# Design review: a nanobody against a cupin domain-containing protein

The target is a cupin domain-containing protein from Pseudomonadota.

Target sequence: MKLVMLSQDTVEASEPFLPAQEKIVSGHPQQQVWQHYSNQGRVFHAGVWQSDIGKWNVNYTEEEYCHILEGVSVVTDTFGTSTILKVGDHFVVPAGFNGTWEVVEPTKKIYVVYEESVAES

Starting nanobody, numbered sequentially: QVQLQESGGGLVQAGGSLRLSCAKSGRTSYINAMGWFRQAPGKEREFVAAIKLGRGSTNYADSVKGRFTILRDKGMNTAYLQMNSLEPEDTAVYYCAARPWPLSSEDDFAFWGQGTQVTVSS

All structures and binding effects here are computed rather than measured, and may be mistaken.

## The CDR3 loop

The first candidate makes the replacements Arg99Ala, Pro102Thr, Ser104Leu and Ser105Tyr in the starting nanobody, and interaction with the target is predicted to be disfavoured. Thr102 keeps the proline's packing against target Trp49 and adds target Val33. However, position 104 loses its backbone hydrogen bond to target Thr61, and Tyr105 trades the serine's hydrogen bonds with target Asn59 for contact with target Val58. Bulkier residues may fit this stretch poorly, though no single replacement can be blamed. The starting design remains the parent, the best so far on which each candidate is built.

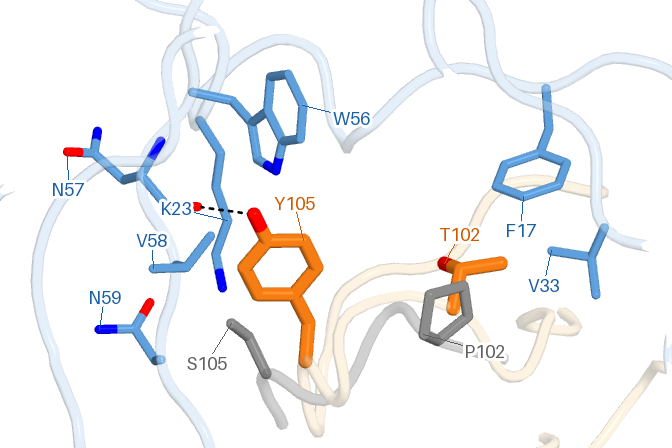
Ser105Tyr and Pro102Thr, with old side chains in gray, new ones in orange and target residues, including Val33, Val58 and Asn59, in blue. Dashes in these pictures mark polar contacts in a single prediction; only those that persist from model to model count as bonds in the text.

Swap in Pro100Gly and predicted binding ends up weaker. The proline rests against target Phe17, whereas glycine makes no lasting contact, and binder Ser104 loses its backbone bond to target Thr61. Removing the ring probably costs both a nonpolar surface and a restraint on the loop's shape.

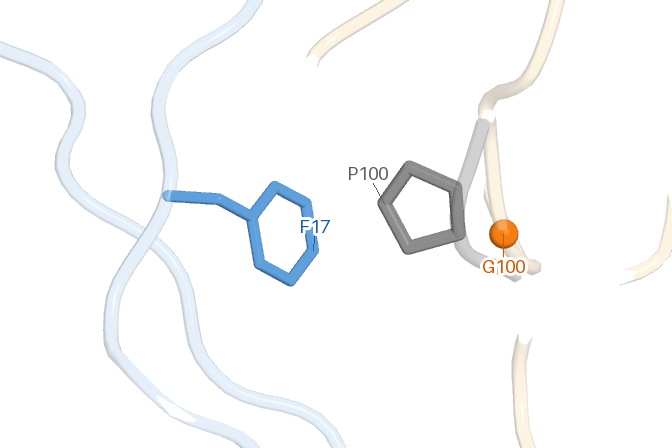
Pro100Gly beside target Phe17.

The Ser105Leu candidate's modelled binding parallels the parent's, and it is not kept. Leucine gives up the serine's hydrogen bonds to target Asn59 and finds no steady partner. Meanwhile, the backbone of binder Ser104 switches from target Thr61 to target Asn59, which may compensate.

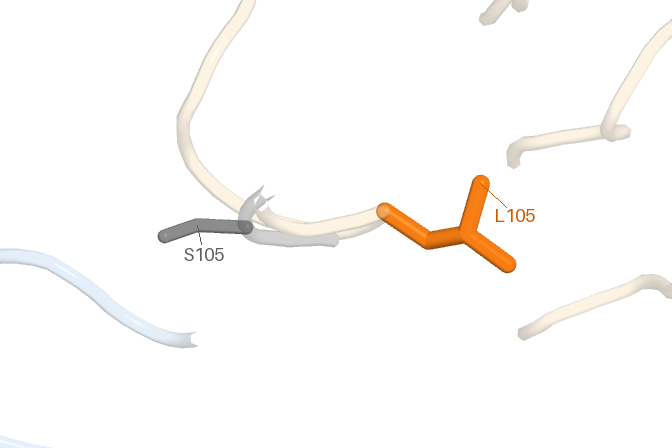
Ser105Leu, with the old binder superimposed on the new pose.

Under Asp107Glu, interaction with the target is expected to be essentially unaffected, so the parent stays. The longer acid loses the salt bridge to target Lys23, while binder Leu103 picks up contact with target Pro19. Either the bridge contributes little, as is common for exposed charge pairs, or the new packing offsets it.

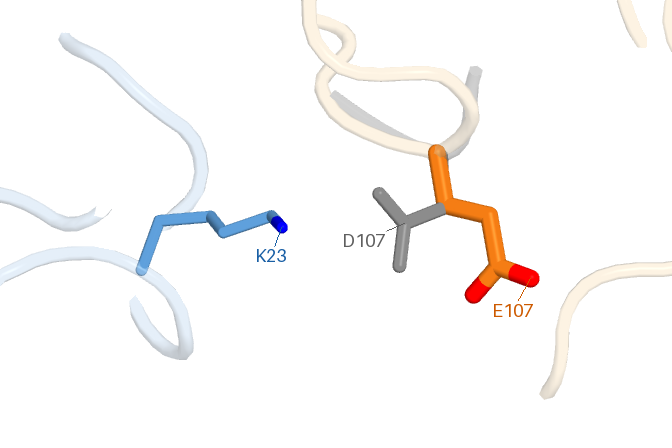
Asp107Glu with target Lys23.

## CDR1 and CDR3 around target Val33 and Gln35

With Tyr30Thr in CDR1, the nanobody ends up a far weaker binder in the prediction. Tyrosine spans target Ser14, Val33 and Gln35, while threonine reaches only the latter two. Binder Ser29 also loses its backbone hydrogen bond to target Arg42. A short, branched side chain seems unable to bridge the target's loop and strand as the ring does.

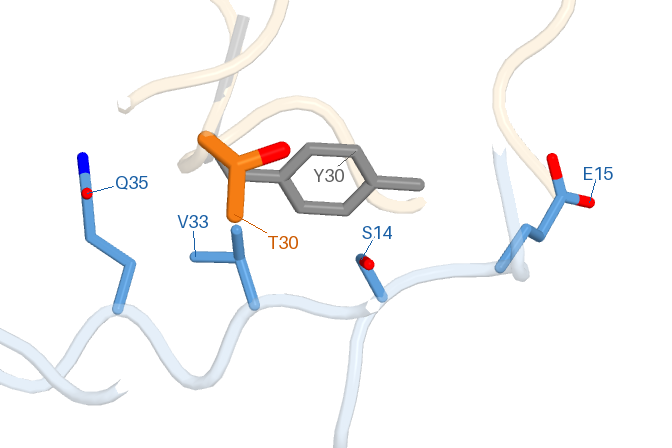
Tyr30Thr among target Ser14, Glu15, Val33 and Gln35.

The candidate combining Tyr30Trp, Pro102Gly, Asp107Glu and Asp108Glu outperforms the parent in predicted binding, and all four replacements are carried forward. Trp30 lies against target Ser14 and Glu15, leaving the strand residues that tyrosine touched. Glu108 keeps the hydrogen bond to the backbone of target Ala20 and takes over the salt bridge to target Lys23 from position 107. Gly102 only grazes target Trp49, where proline packed, but neighbouring binder Trp101 gains contact with target Val33 and a hydrogen bond to target Gln35.

The improvement comes despite lost hydrogen bonds to target Arg42 and Thr61. The larger ring, the longer acid at 108 and a more flexible loop could each help, but their contributions cannot be separated.

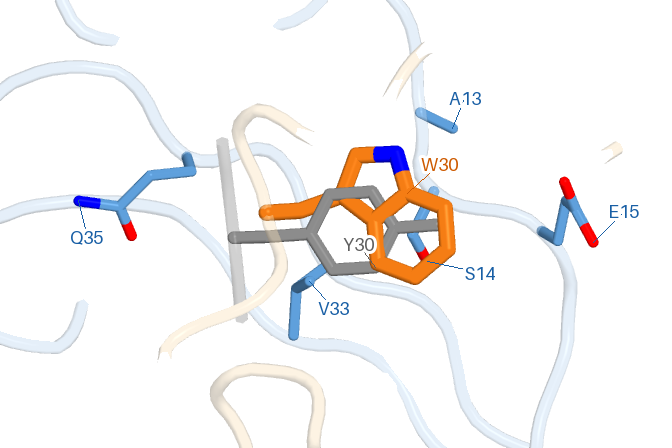
Tyr30Trp with target Ala13, Ser14, Glu15, Val33 and Gln35.

Under Trp30His, the computed interaction is disfavoured relative to this new parent. Histidine touches target Ser14 and Val33 but lets go of target Glu15, and binder Trp101 loses its contact with target Val33. Together with the threonine result, this suggests that position 30 needs a broad aromatic surface.

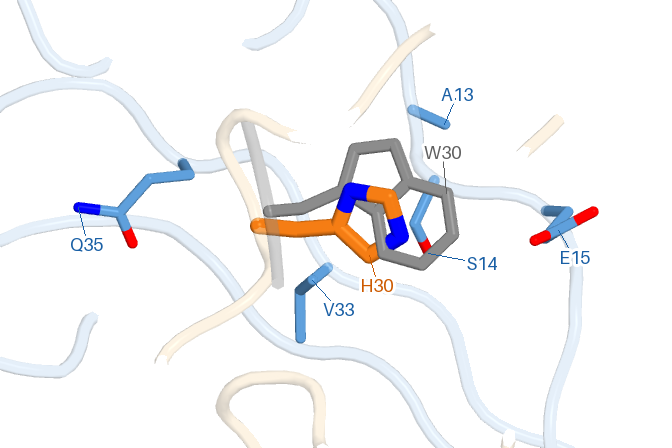
Trp30His near target Ser14, Glu15 and Val33.

Swap in Gly54Ser, Arg55Ser, Trp101Tyr and Glu106Thr, and the nanobody is predicted to bind more weakly. In CDR2, Ser55 loses the arginine's packing against target Arg42 and Val43, although Ser54 now meets target Arg42. Tyr101 moves its hydrogen bond from target Gln35 to target His45 and no longer reaches target Val33 or Val113. Thr106 still touches target Thr61. Lost packing at 55 is a plausible cause, but it is not tested alone here.

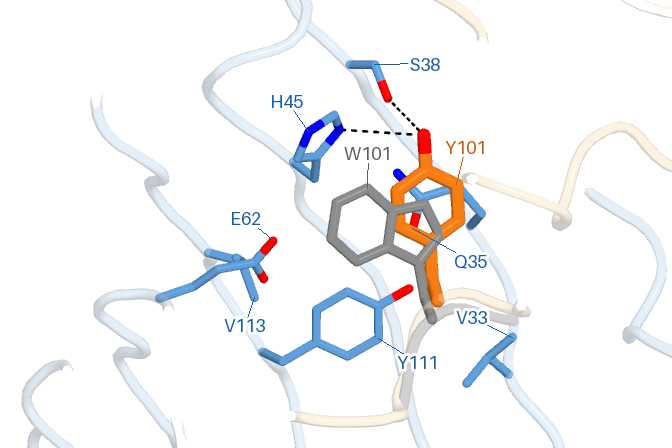
Trp101Tyr among target Val33, Gln35, His45, Tyr111 and Val113.

The Trp101Gln candidate's predicted binding outperforms the parent's, and it becomes the new parent. Glutamine keeps packing against target Gln35 and Tyr111, but gives up the hydrogen bond to the former and the contacts with target Val33, His45 and Val113. The gains appear in CDR1, where the Ser29 backbone bonds to target Gln35 and Arg42, and Trp30 reaches target Val33. A slimmer side chain at 101 may let CDR1 settle more closely, so a residue's own contacts can be a poor guide to its value.

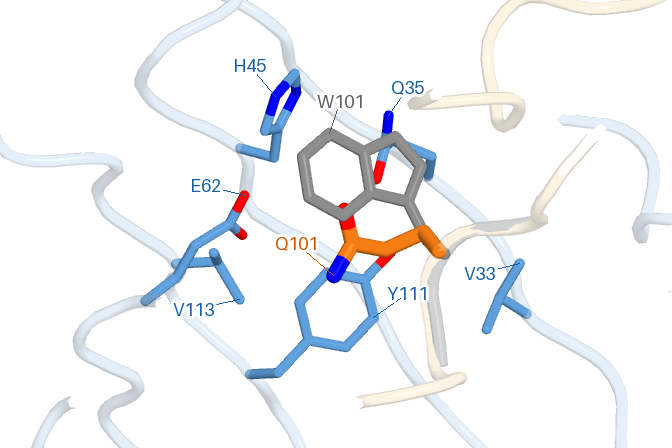
Trp101Gln with target Val33, Gln35, His45 and Tyr111.

## CDR3 along target Lys23 and Asn59

With Arg27Ile, Ser29Ala, Ser104Ala and Glu108Leu together, interaction is predicted to be strongly disfavoured. Ile27 loses the arginine's salt bridge to target Glu12 and its hydrogen bond to the backbone of target Ala13, while position 29 loses its bond to target Arg42. Ala104 and Leu108 still pack against the target, but the bonds to the backbones of target Asn59 and Ala20 are gone. Removing so much polar anchoring probably explains the drop, though each replacement's share is unknown.

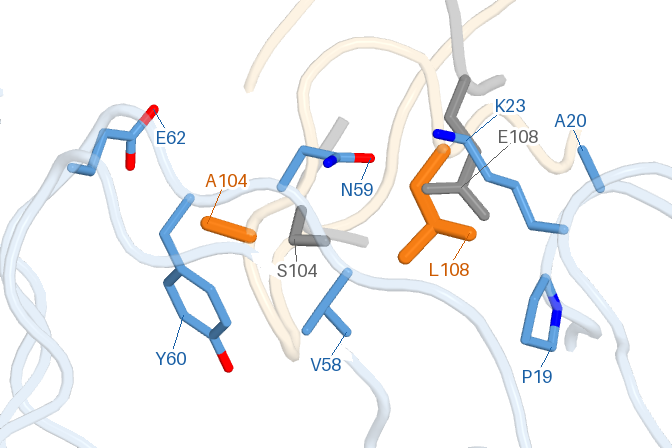
Ser104Ala and Glu108Leu with target Pro19, Ala20, Lys23, Asn59 and Tyr60.

Swap in Ser104Asn and the modelled nanobody binds much like the parent, which is retained. Asparagine stays against target Tyr60 but loses the serine's hydrogen bond to the backbone of target Asn59. That bond appears dispensable here, although a new backbone bond from binder Gln1 to target Glu15 may offset its loss.

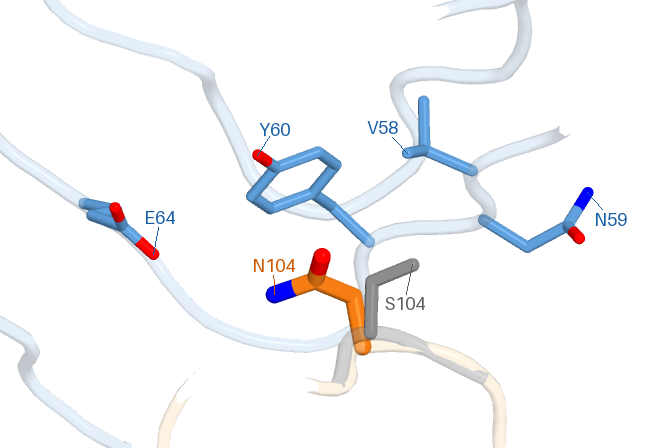
Ser104Asn beside target Val58, Asn59 and Tyr60.

The Glu108Tyr candidate underperforms the parent in computed binding. Tyrosine abandons the glutamate's bond to the backbone of target Ala20 and instead hydrogen-bonds to target Lys23 and Asn59. Binder Ser105 loses its bonds to those same residues, so the ring seems to take over a neighbour's partners while leaving its own site empty.

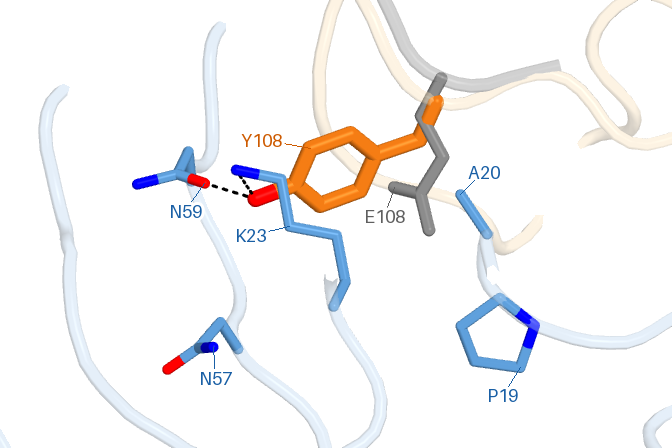
Glu108Tyr with target Pro19, Ala20, Lys23 and Asn59.

## CDR2 and the target's C-terminal segment

Under Arg55His, interaction is expected to be disfavoured. In the current parent, the arginine lies along target Val43, Glu115, Glu116 and Ser117, and hydrogen-bonds to target Tyr114 and Glu115. Histidine keeps much of the packing and a bond to target Glu115, but loses target Tyr114 and Glu116. The salt bridge from binder Lys52 to target Glu62 also disappears. Arginine's length, positive charge and hydrogen-bond donors probably suit this acidic segment better.

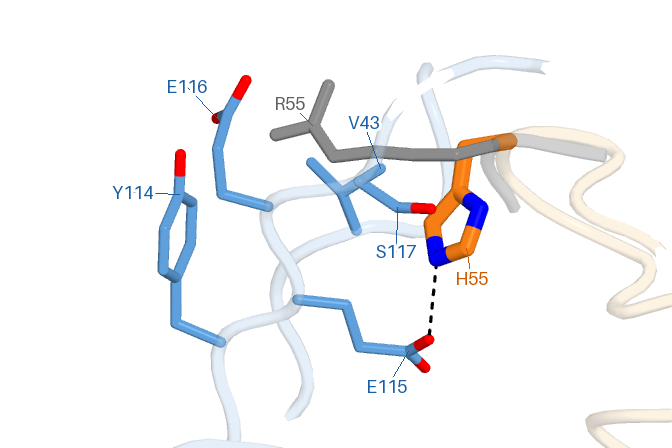
Arg55His beside target Val43 and Tyr114 through Ser117.

Introduce Ile31Tyr, Arg55Tyr, Ser57Arg and Ser104Pro, and predicted binding ends up far weaker. Tyr55 covers the same target residues as arginine without its hydrogen bonds, and Arg57 only brushes the target, so the relocated charge finds no firm partner. Binder positions 29 and 31 lose their backbone bonds to target Arg42. Pro104 exchanges the bond to target Asn59 for a backbone bond with target Thr61. The damage may be spread across the loops.

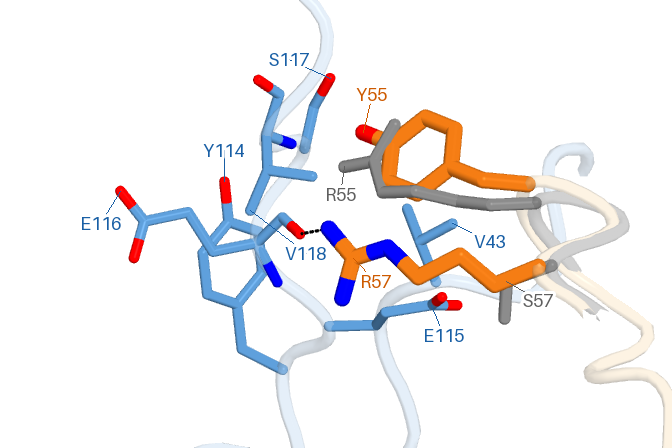
Arg55Tyr and Ser57Arg with target Val43 and Tyr114 through Val118.

The candidate carrying Arg55Ile, Ser104Thr, Ser105Val and Glu108Gln underperforms the parent by a wide margin in predicted binding. Thr104 and Gln108 preserve the bonds to the backbones of target Asn59 and Ala20. Ile55 offers only packing, as does Val105, where serine bonded to target Lys23 and Asn59. Binder Lys52 also shifts its salt bridge from target Glu62 to target Glu115. The contacts point towards the nonpolar replacements, particularly at 55 since leucine at 105 was tolerated in an earlier parent, but neither is isolated.

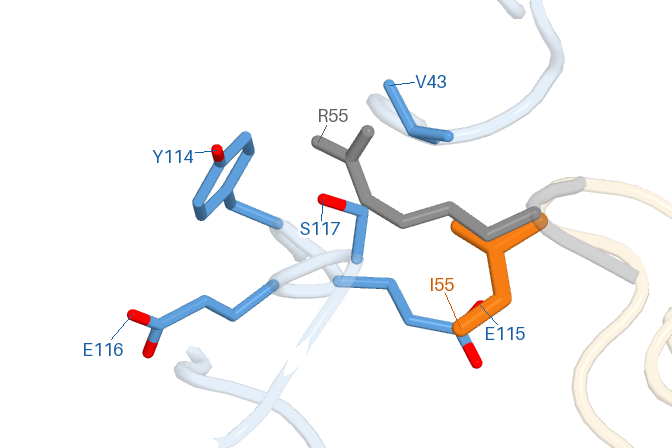
Arg55Ile near target Val43, Tyr114, Glu115 and Ser117.

## The base of CDR3 at target Glu15 and Phe17

Under Phe111Trp, the modelled interaction is disfavoured. Tryptophan keeps the phenylalanine's packing against target Glu15 and Phe17 and even adds a hydrogen bond to that glutamate. The contacts do not explain this result.

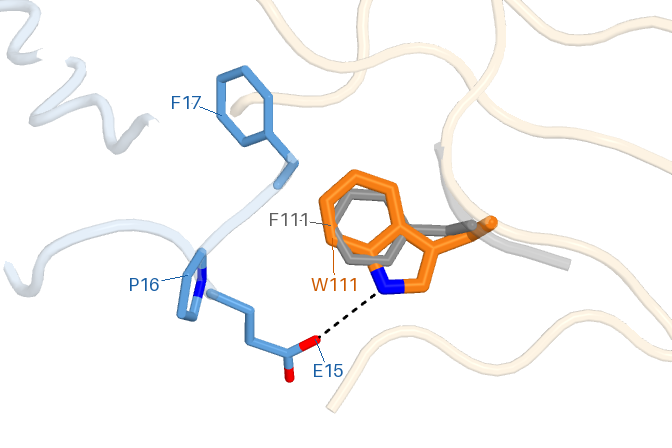
Phe111Trp with target Glu15, Pro16 and Phe17.

## The interface as a whole

The best design is the Trp101Gln candidate, which also inherits Tyr30Trp, Pro102Gly, Asp107Glu and Asp108Glu. It is predicted to bind far better than the starting nanobody, and its interface is modelled with confidence.

Final sequence: QVQLQESGGGLVQAGGSLRLSCAKSGRTSWINAMGWFRQAPGKEREFVAAIKLGRGSTNYADSVKGRFTILRDKGMNTAYLQMNSLEPEDTAVYYCAARPQGLSSEEEFAFWGQGTQVTVSS

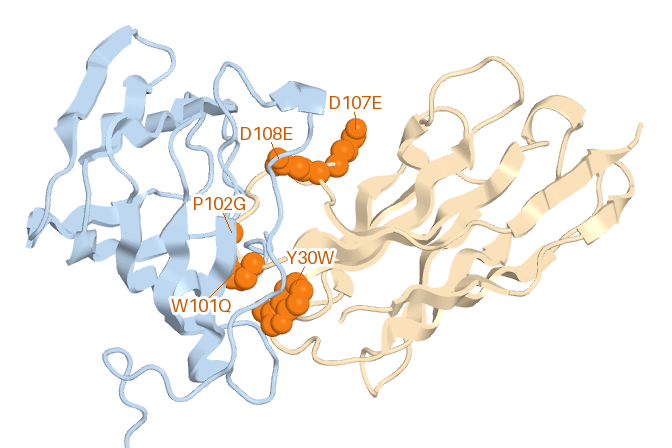
The whole final complex, with the target in pale blue, the binder in pale orange and side chains that differ from the start as orange spheres.

The predictions favour a binder that engages this target through all three loops. In CDR1, they prefer a large aromatic at 30, against target Ser14, Glu15 and Val33, with threonine and histidine both falling short. In CDR2, they prefer Arg55 along the acidic C-terminal segment, and every candidate that replaces it fares worse. Binder Arg27, paired with target Glu12, also looks worth keeping, though it is only changed in combination.

In CDR3, the predictions favour Pro100 and Phe111 against target Phe17, glutamine over tryptophan at 101 when Trp30 and Gly102 are present, and glutamate over tyrosine at 108, beside target Ala20. Binder positions 104, 105 and 107 each tolerate the single replacement tried, without benefit. The changes to avoid, as modelled, are shrinking the ring at 30, putting glycine at 100, placing larger aromatics at 108 or 111, and trading several hydrogen-bonding side chains for nonpolar ones at once.